# Side-chain swaps in a nanobody directed at the RNase YbeY

This site on YbeY, an rRNA maturation RNase from Candidatus Curtissbacteria, posed a problem of mixed chemistry. Its largely helical surface sets leucines among acidic side chains, an arginine and a histidine, and covering such nonpolar carbon risks stripping water from the neighboring charges. Nothing was measured: the structures were predicted, and every verdict on binding was inferred from them.

Target sequence: MVRVLITTESQYPIDQKVVKKAIFDTLKRCKIKGDYEISVLVAGKKKMLDLSRKYLKDNSLHEVLAFSQEESGGSFGKPRDNVLRLGDVVLCWPEVLKCASCDGVETDDEVYLLTTHAVLHLLGEHHD

Starting nanobody: EVQLVESGGGLVRAGGSLRLSCAASLRGVNARNVEMGWFRQDPGKEREFVAAITIRFGDTSYPDSVKGRFTISKDNARNAVYLQMNNLKPEDTAVYYCAVSSDIYSFGGNYDYWGQGTQVTVSS

Here is the predicted structure of the unmutated complex.
């Protein structure tokens, strides 16, 4: 079982079902067992640049970032002691739109791809 | 049009290594959002998934039978993927095929385009 906590800046119109589907599909394919929590922030350019500067030490704007529990301490509440935290995913909504347009795909398809990649990154940080 | 050309096959003793290459021409598909893979097949048997890599992200997948021994990699500038095969065993003997899927996370499923294959023979 996995708990997905999604927070959206500025009412960005992301389809949260797509984010959850990408996470569940990735965990199922990787045969991940146990109870986990993952946080997803849908952010604008300013927040994403701030995170790039703080954690990557660069000024590059990224479509998606993923931070393991070791790289950040962030969590959106944890009422259960037996739930393990995979980490944080941050999606930059304006960059998601830009990349979907450039690739000629639906926005939902781009969200699915970026979220899948981010979860694989988190799983590599924790499970190798 | 998609064209795939494998190379690097041959005869090798057990415990040895080979590196397969697949040169790809990916006209007619979105080359950024594809998965490329390697499959192998003995005569009279079904093709077996060996390795996959997403071209956009470099995410890889392997079955347990080759995990730790085989490594897939890519060179986006050359539109090529490689399969490094180490610690080869006689059971690795097969025709190896390069393949492309327009479904970027199919990981062994729904491959649309196939190469002609290259023979790998591992002698004891």
């Amino acid at each position: 079982m996995v708990r997905v906590l999604i927070t959206t800046e500025s009412q960005y119109p992301i389809d949260q079902k797509v984010v959850k589907k990408a996470i569940f599909d990735t965990l199922k394919r990787c045969k991940i067992k146990g109870d986990y929590e993952i946080s997803v922030l849908v952010a604008g350019k300013k927040k994403m640049l701030d995170l790039s500067r703080k954690y990557l030490k660069d000024n590059s704007l990224h479509e998606v970032l993923a931070f393991s529990q070791e790289e950040s301490g962030g969590s959106f509440g944890k009422p259960r002691d037996n739930v393990l935290r995979l980490g944080d995913v941050v999606l930059c909504w304006p960059e998601v739109l830009k990349c979907a347009s450039c690739d000629g795909v639906e926005t939902d398809d781009e969200v699915y791809l970026l979220t899948t990649h981010a979860v694989l990154h988190l799983l590599g940080e924790h499970h190798d | 049009e998609v064209q795939l050309v494998e190379s690097g096959g041959g005869l090798v003793r057990a415990g040895g290594s080979l590196r397969l290459s697949c040169a790809a021409s990916l006209r007619g598909v979105n080359a950024r959002n594809v998965e490329m893979g390697w499959f192998r097949q003995d005569p009279g048997k079904e093709r077996e998934f060996v390795a996959a890599i997403t071209i956009r992200f470099g995410d890889t997948s392997y079955p347990d039978s080759v995990k730790g021994r085989f490594t897939i990699s890519k060179d986006n500038a050359r539109n090529a993927v490689y399969l490094q095969m180490n610690n080869l065993k006689p059971e690795d003997t097969a025709v190896y095929y390069c393949a492309v899927s327009s479904d970027i996370y199919s990981f062994g499923g729904n491959y649309d385009y196939w190469g002609q294959g290259t023979q790998v023979t591992v002698s004891s």

Nanobody residues are numbered sequentially along the chain, without an antibody numbering scheme. Each mutant was built from, and compared with, the best design up to that point, called the parent. All swaps were in the binder.

## Phe57→Gln/Tyr105→Leu

This pair of swaps was predicted to be strongly deleterious. In the parent, Phe57 of CDR2 lay against target Leu113, Leu114 and His117. Tyr105 of CDR3 covered target Leu113, Thr116 and Leu120 and made a backbone hydrogen bond with target Arg29. The mutant could not be placed reliably on the target, perhaps because both rings had left the leucine patch.

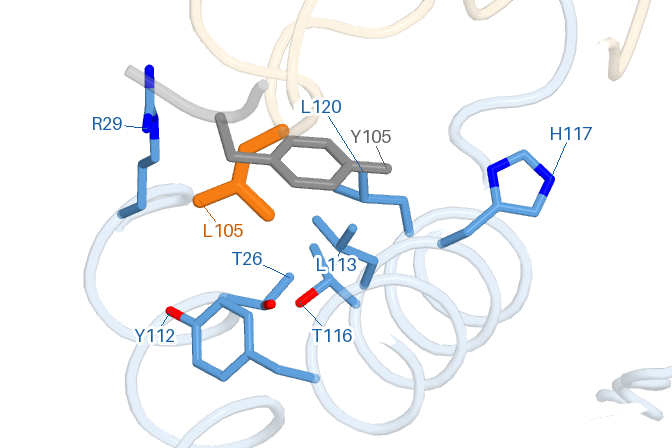
Tyr105→Leu near target Arg29, Leu113, Thr116 and Leu120, with the old side chain gray, the new one orange and target residues blue. Each close-up shows one of several predicted models, with close polar atoms joined by dashes; the text goes by what most predictions agree on, which may be fewer bonds.

## Ile104→Pro/Phe107→Met

Together these CDR3 swaps were computed to be favorable, and the mutant became the parent. Pro104 kept the isoleucine's contact with target Leu113, while Met107 touched target Leu120 where the phenylalanine had rested on target Arg29. Binder Arg56 also gained target Leu113, and binder Tyr105 reached target His117. Proline may have stiffened the loop, or flexible methionine may have fitted better, but their effects were not separated.

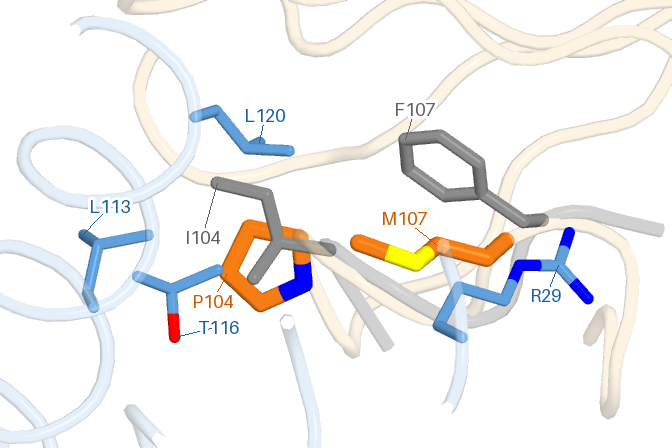
Ile104→Pro/Phe107→Met beside target Arg29, Leu113, Thr116 and Leu120.

## Asn33→Phe/Ile55→Thr

The mutant carrying these swaps was predicted to be beneficial and was carried forward. Asn33 in CDR1 had hydrogen-bonded to target Asp103, whereas the new ring spread across target Asp103, Val105, Asp109, Glu110 and Leu113. Position 55 in CDR2 made no lasting contact with either side chain. The broader packing was a plausible source of the gain, although an indirect effect of Thr55 remained possible.

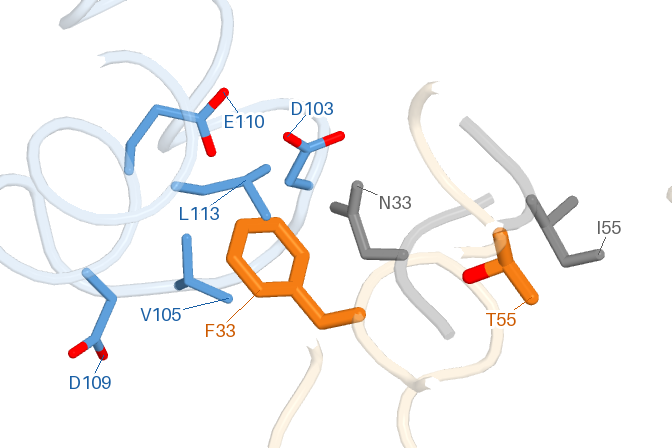
Asn33→Phe/Ile55→Thr with target Asp103, Val105, Asp109, Glu110 and Leu113.

## Arg56→His

On its own, this CDR2 swap was computed to be highly unfavorable. Arg56 had formed salt bridges with target Glu63, Asp103 and Glu110 and leaned on target Leu113. The mutant had no dependable binding pose. Histidine is shorter and mostly uncharged at neutral pH, so it probably could neither span nor compensate that acidic cluster.

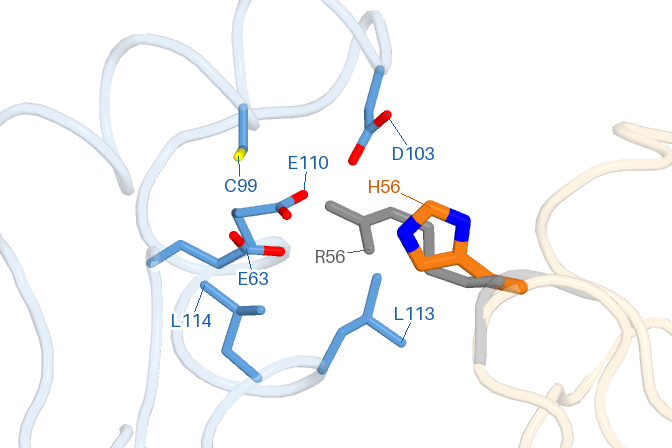
Arg56→His among target Glu63, Asp103, Glu110 and Leu113.

## Phe33→Asn/Met107→Phe

Restoring these two starting residues was predicted to be neutral, and the parent was kept. Asn33 traded the ring's broad coverage for a hydrogen bond to target Asp103 and packing against target Leu113. Phe107 touched target Arg29 and Leu120, as methionine did in this parent, while binder Asp103 lost a salt bridge to target Arg29. The contacts did not explain why these losses were tolerated.

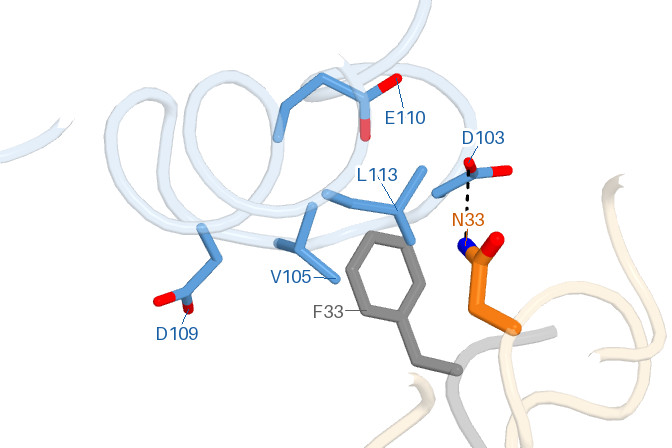
Phe33→Asn facing target Asp103, Val105, Asp109, Glu110 and Leu113.

## Phe33→Ile/Tyr105→Thr

A strongly deleterious effect was predicted for this combination, which gave no trustworthy pose. Shorter, β-branched side chains replaced the CDR1 ring near target Val105 and the CDR3 ring over target Leu113, Thr116 and Leu120. Reduced coverage at either site could have been responsible.

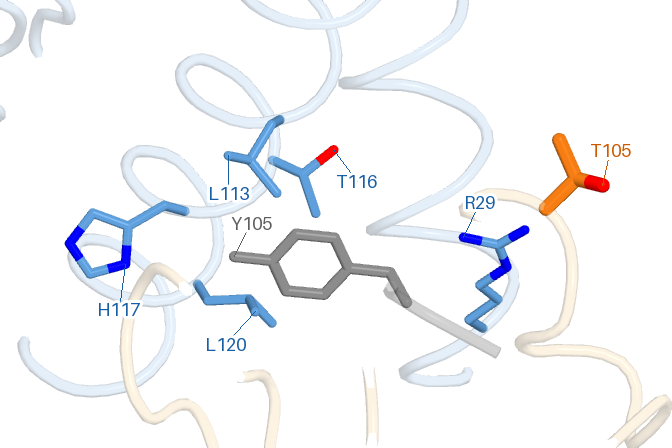
Tyr105→Thr, laid onto the parent's pose, with target Arg29, Leu113, Thr116, His117 and Leu120.

## Arg32→Phe/Tyr105→Gly

These swaps were computed to be very unfavorable, and the mutant's position on the target was uncertain. Phenylalanine could not replace the salt bridge from Arg32 in CDR1 to target Asp103. Glycine left no side chain to cover the target leucines and may also have loosened CDR3. The cost could not be apportioned between them.

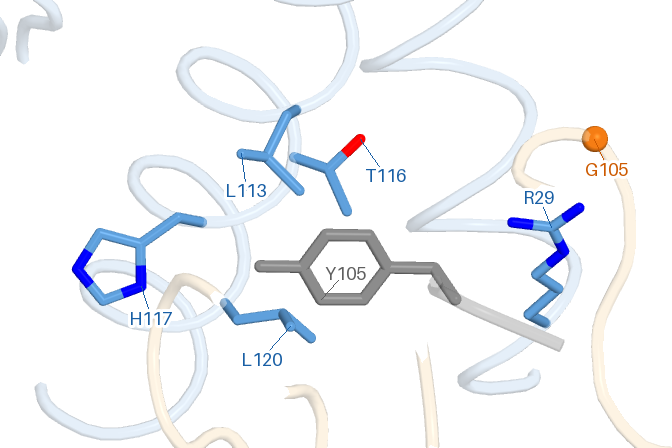
Tyr105→Gly, superimposed on the parent's pose, with target Arg29, Leu113, Thr116, His117 and Leu120.

## Thr54→Asn

This single CDR2 swap was predicted to be beneficial, making the mutant the new parent. Thr54 had no persistent target contact, and Asn54 only grazed target Leu113. So faint a contact hardly explained the gain, which may instead have come from the shape of the loop carrying Arg56 and Phe57.

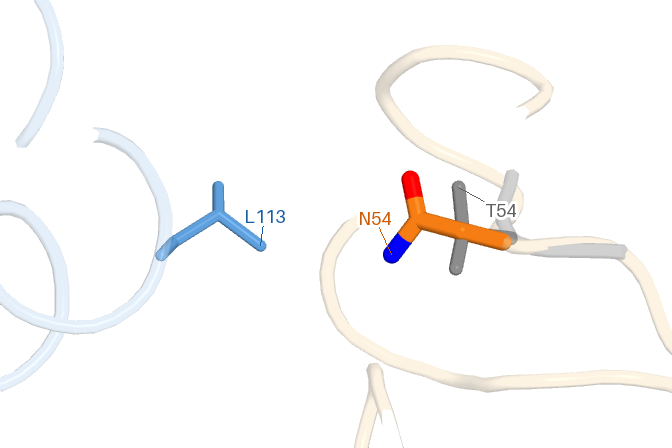
Thr54→Asn near target Leu113.

## Phe33→Asn

Made alone, this reversion was computed to be strongly unfavorable. The ring's packing across target Asp103, Val105, Asp109, Glu110 and Leu113 shrank to glancing contacts with Asp103 and Leu113. The same swap had been predicted to be neutral when accompanied by binder Phe107 and Thr54, and there the asparagine made a hydrogen bond. The ring's value therefore appeared to depend on the surrounding sequence.

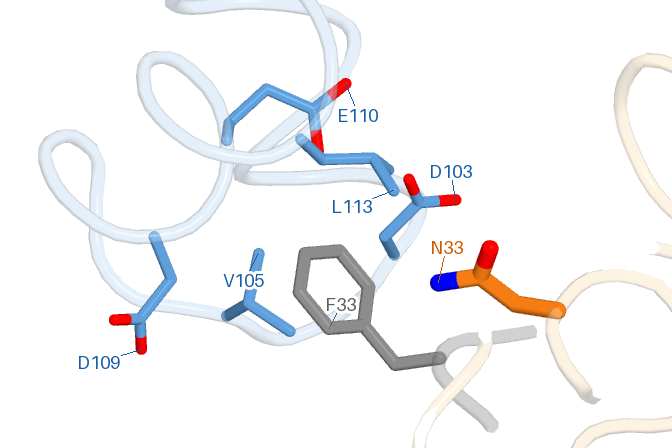
Phe33→Asn opposite target Asp103, Val105, Asp109, Glu110 and Leu113.

## Asn54→Gln

Lengthening this amide was predicted to be neutral, so Asn54 stayed. Glutamine brushed target Leu113 just as lightly. The two amides seemed interchangeable here, which argued against a precisely fitted contact.

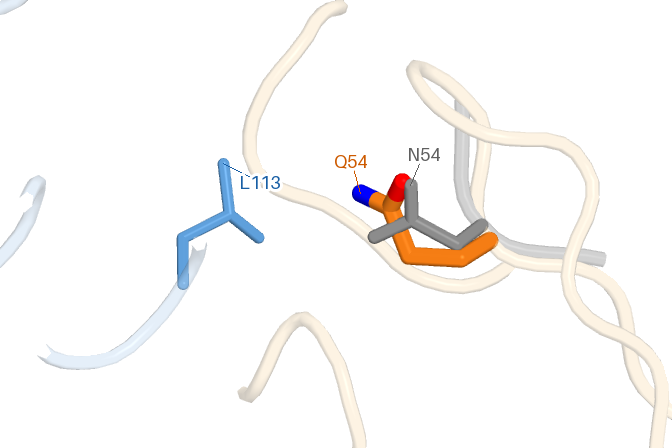
Asn54→Gln next to target Leu113.

## Phe33→Tyr/Asp103→Tyr

Introducing both tyrosines was computed to be highly unfavorable. Tyr33 still lay on target Asp103, Val105 and Leu113 but lost the packing on Asp109 and Glu110. In CDR3, the binder's own Asp103 had formed a salt bridge with target Arg29, and its replacement made no sustained contact. Either the poorer ring fit or the missing charge pair could have accounted for the result.

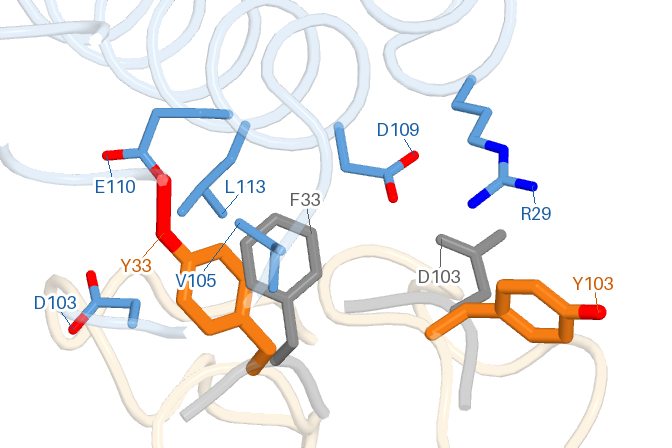
Phe33→Tyr/Asp103→Tyr with target Arg29, Asp103, Val105, Asp109, Glu110 and Leu113.

## Arg32→His/Phe57→Leu

This mutant was predicted to be strongly deleterious. His32 lost the arginine's packing and salt bridge with target Asp103, and Leu57 retained target Leu113 and His117 but not Leu114. The nanobody also shifted. Its Glu35 and Phe49 engaged target Arg29 and its Arg56 packed against target Asp103, while its Asn30 lost a hydrogen bond and its Phe33 slipped off target Asp103 and Val105. The new contacts apparently did not make up for the loosened CDR1.

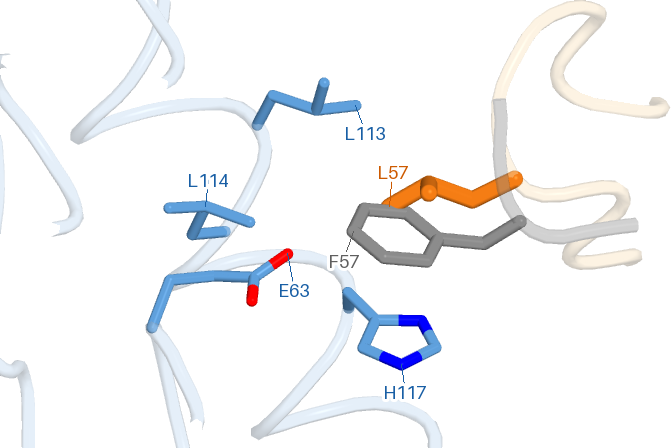
Phe57→Leu with target Glu63, Leu113, Leu114 and His117.

## Val29→Ile

The computed effect of this CDR1 swap was negligible, and it was not retained. Neither side chain stayed in touch with the target, so the extra methylene presumably had nothing there to pack against.

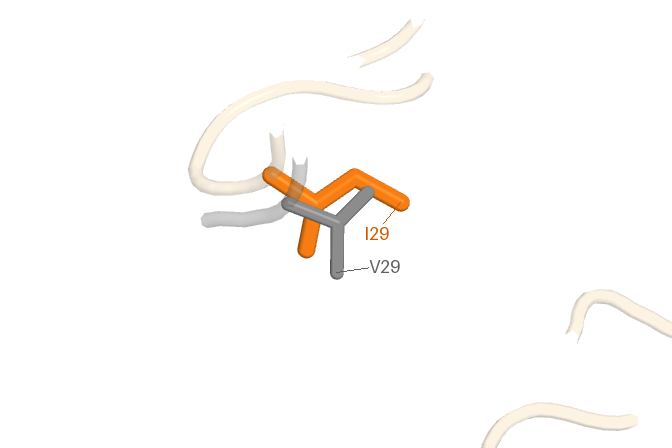
Val29→Ile, with no target residue close enough to be drawn.

## Asn30→Leu/Phe57→Asn

Combined, these swaps were computed to be very unfavorable, and no reliable complex emerged. Leucine lacks the amide with which Asn30 in CDR1 had hydrogen-bonded to the backbone of target Asp103. Asn57, conversely, put a small polar group where a ring had covered target Leu113, Leu114 and His117. Both were plausible mismatches.

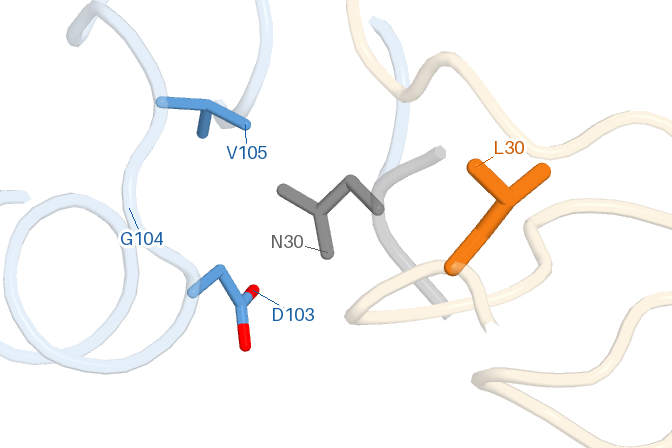
Asn30→Leu, laid onto the parent's pose, beside target Asp103, Gly104 and Val105.

## Phe33→Leu/Arg56→Thr

The prediction for this mutant was strongly deleterious, with no well-defined pose. Leucine offered less flat surface than Phe33, and threonine could not reproduce the salt bridges from Arg56 to target Glu63 and Asp103. Given the earlier histidine result, losing the arginine may have been enough.

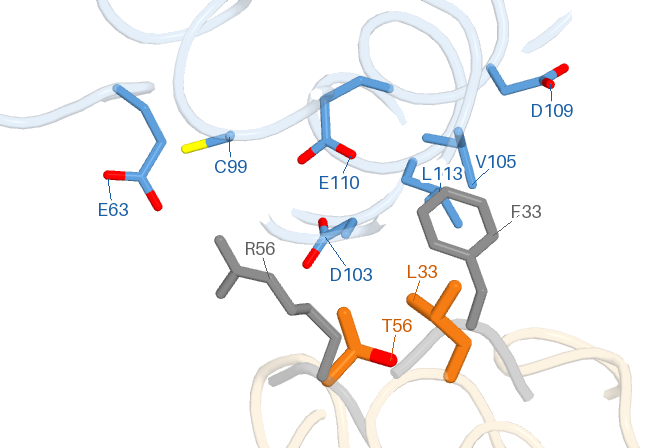
Phe33→Leu/Arg56→Thr with target Glu63, Asp103, Val105, Glu110 and Leu113.

## Phe33→Tyr/Tyr105→Phe

Moving a hydroxyl from one ring to the other was computed to be highly unfavorable. Phe105 preserved the tyrosine's contacts, including the backbone hydrogen bond with target Arg29. Tyr33 gained hydrogen bonds to target Asp103 and Glu110 but no longer packed on Asp109 and Glu110, and binder Asn30 lost its bond to the target backbone. This suggested a disturbed CDR1, although neither swap was tested alone.

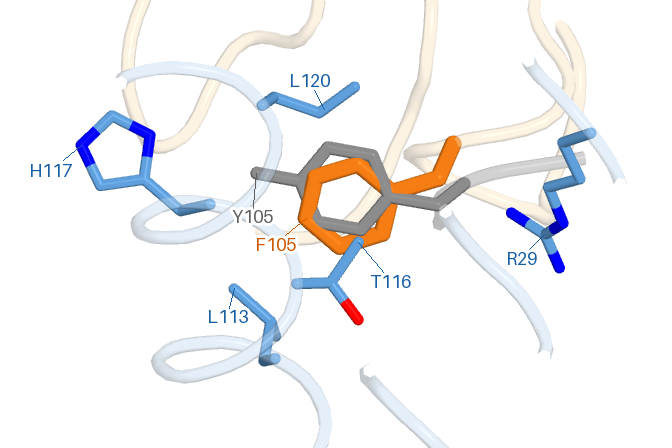
Tyr105→Phe against target Arg29, Leu113, Thr116, His117 and Leu120.

## Asn30→Met

By itself, this swap was predicted to be strongly deleterious. The hydrogen bond to the backbone of target Asp103 disappeared, and methionine found no stable contact in exchange. Together with the Leu30 mutant, this suggested that a short polar side chain anchored this edge of CDR1.

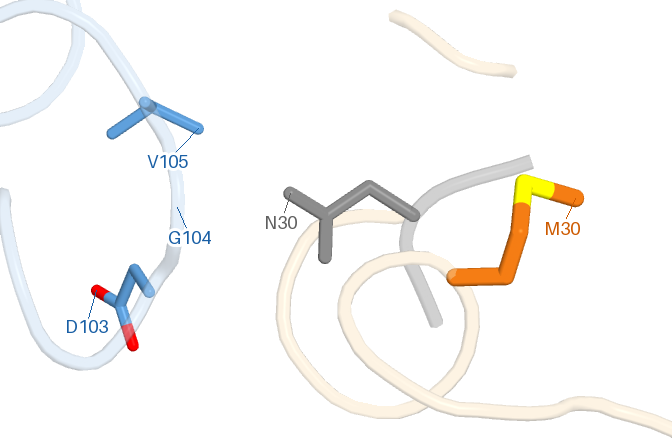
Asn30→Met near target Asp103, Gly104 and Val105.

## Phe33→Arg/Met107→Leu

These swaps were computed to be unfavorable, though less so than the other losses. Arg33 packed on target Asp103, Val105 and Leu113, formed salt bridges with target Asp103 and Glu110, and hydrogen-bonded to the backbone of target Asp109. However, Leu107 only skimmed target Cys30 and Leu120, where methionine had packed, and binder Asp59 lost its contact with target Leu120. The new polar bonds may not have repaid their desolvation cost, or the looser packing may have outweighed them.

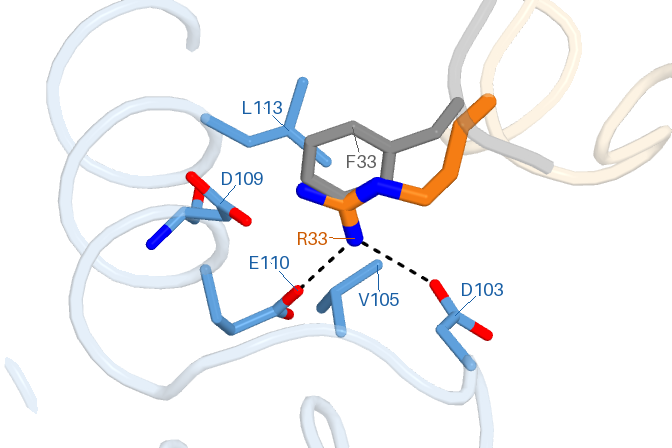
Phe33→Arg among target Asp103, Val105, Asp109, Glu110 and Leu113.

## The resulting design and the target's preferences

The best design carried Asn33→Phe/Thr54→Asn/Ile55→Thr/Ile104→Pro/Phe107→Met. It was computed to be far more favorable than the starting nanobody, and its interface was predicted with moderate confidence.

Final nanobody: EVQLVESGGGLVRAGGSLRLSCAASLRGVNARFVEMGWFRQDPGKEREFVAAINTRFGDTSYPDSVKGRFTISKDNARNAVYLQMNNLKPEDTAVYYCAVSSDPYSMGGNYDYWGQGTQVTVSS

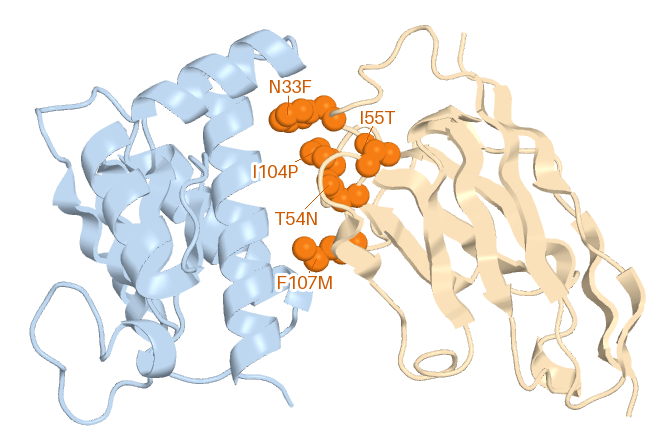
The whole final complex, with the target pale blue, the binder pale orange and side chains that differ from the start as orange spheres.

On the acidic side of the site, the predictions favored long cationic side chains, with binder Arg56 bridging target Glu63 and Asp103 and binder Arg32 also pairing with that aspartate. Beside them, they favored the amide of binder Asn30 against the target backbone and the plain ring of binder Phe33 over target Val105, Leu113 and the adjacent acids. Single swaps supported Asn30, Arg56 and, in the final background, Phe33. At position 54 they favored an amide over threonine, for unclear reasons.

Over target Leu113, Leu114, His117 and Leu120, the predictions favored aromatic rings at binder positions 57 and 105, flanked by Pro104 and Met107. Binder Asp59 hydrogen-bonded to target His117, and binder Asp103 paired with target Arg29. These preferences were less certain, as was that for Arg32, because the residues were changed only in combination or, for Asp59, not at all.

The predictions argued against shortening or neutralizing the arginines, making position 30 nonpolar, or replacing the rings at 57 and 105 with smaller groups. They also gave no support to pursuing the target's acids with tyrosine or arginine at position 33, where the extra polar bonds came only in mutants computed to be worse than the parent.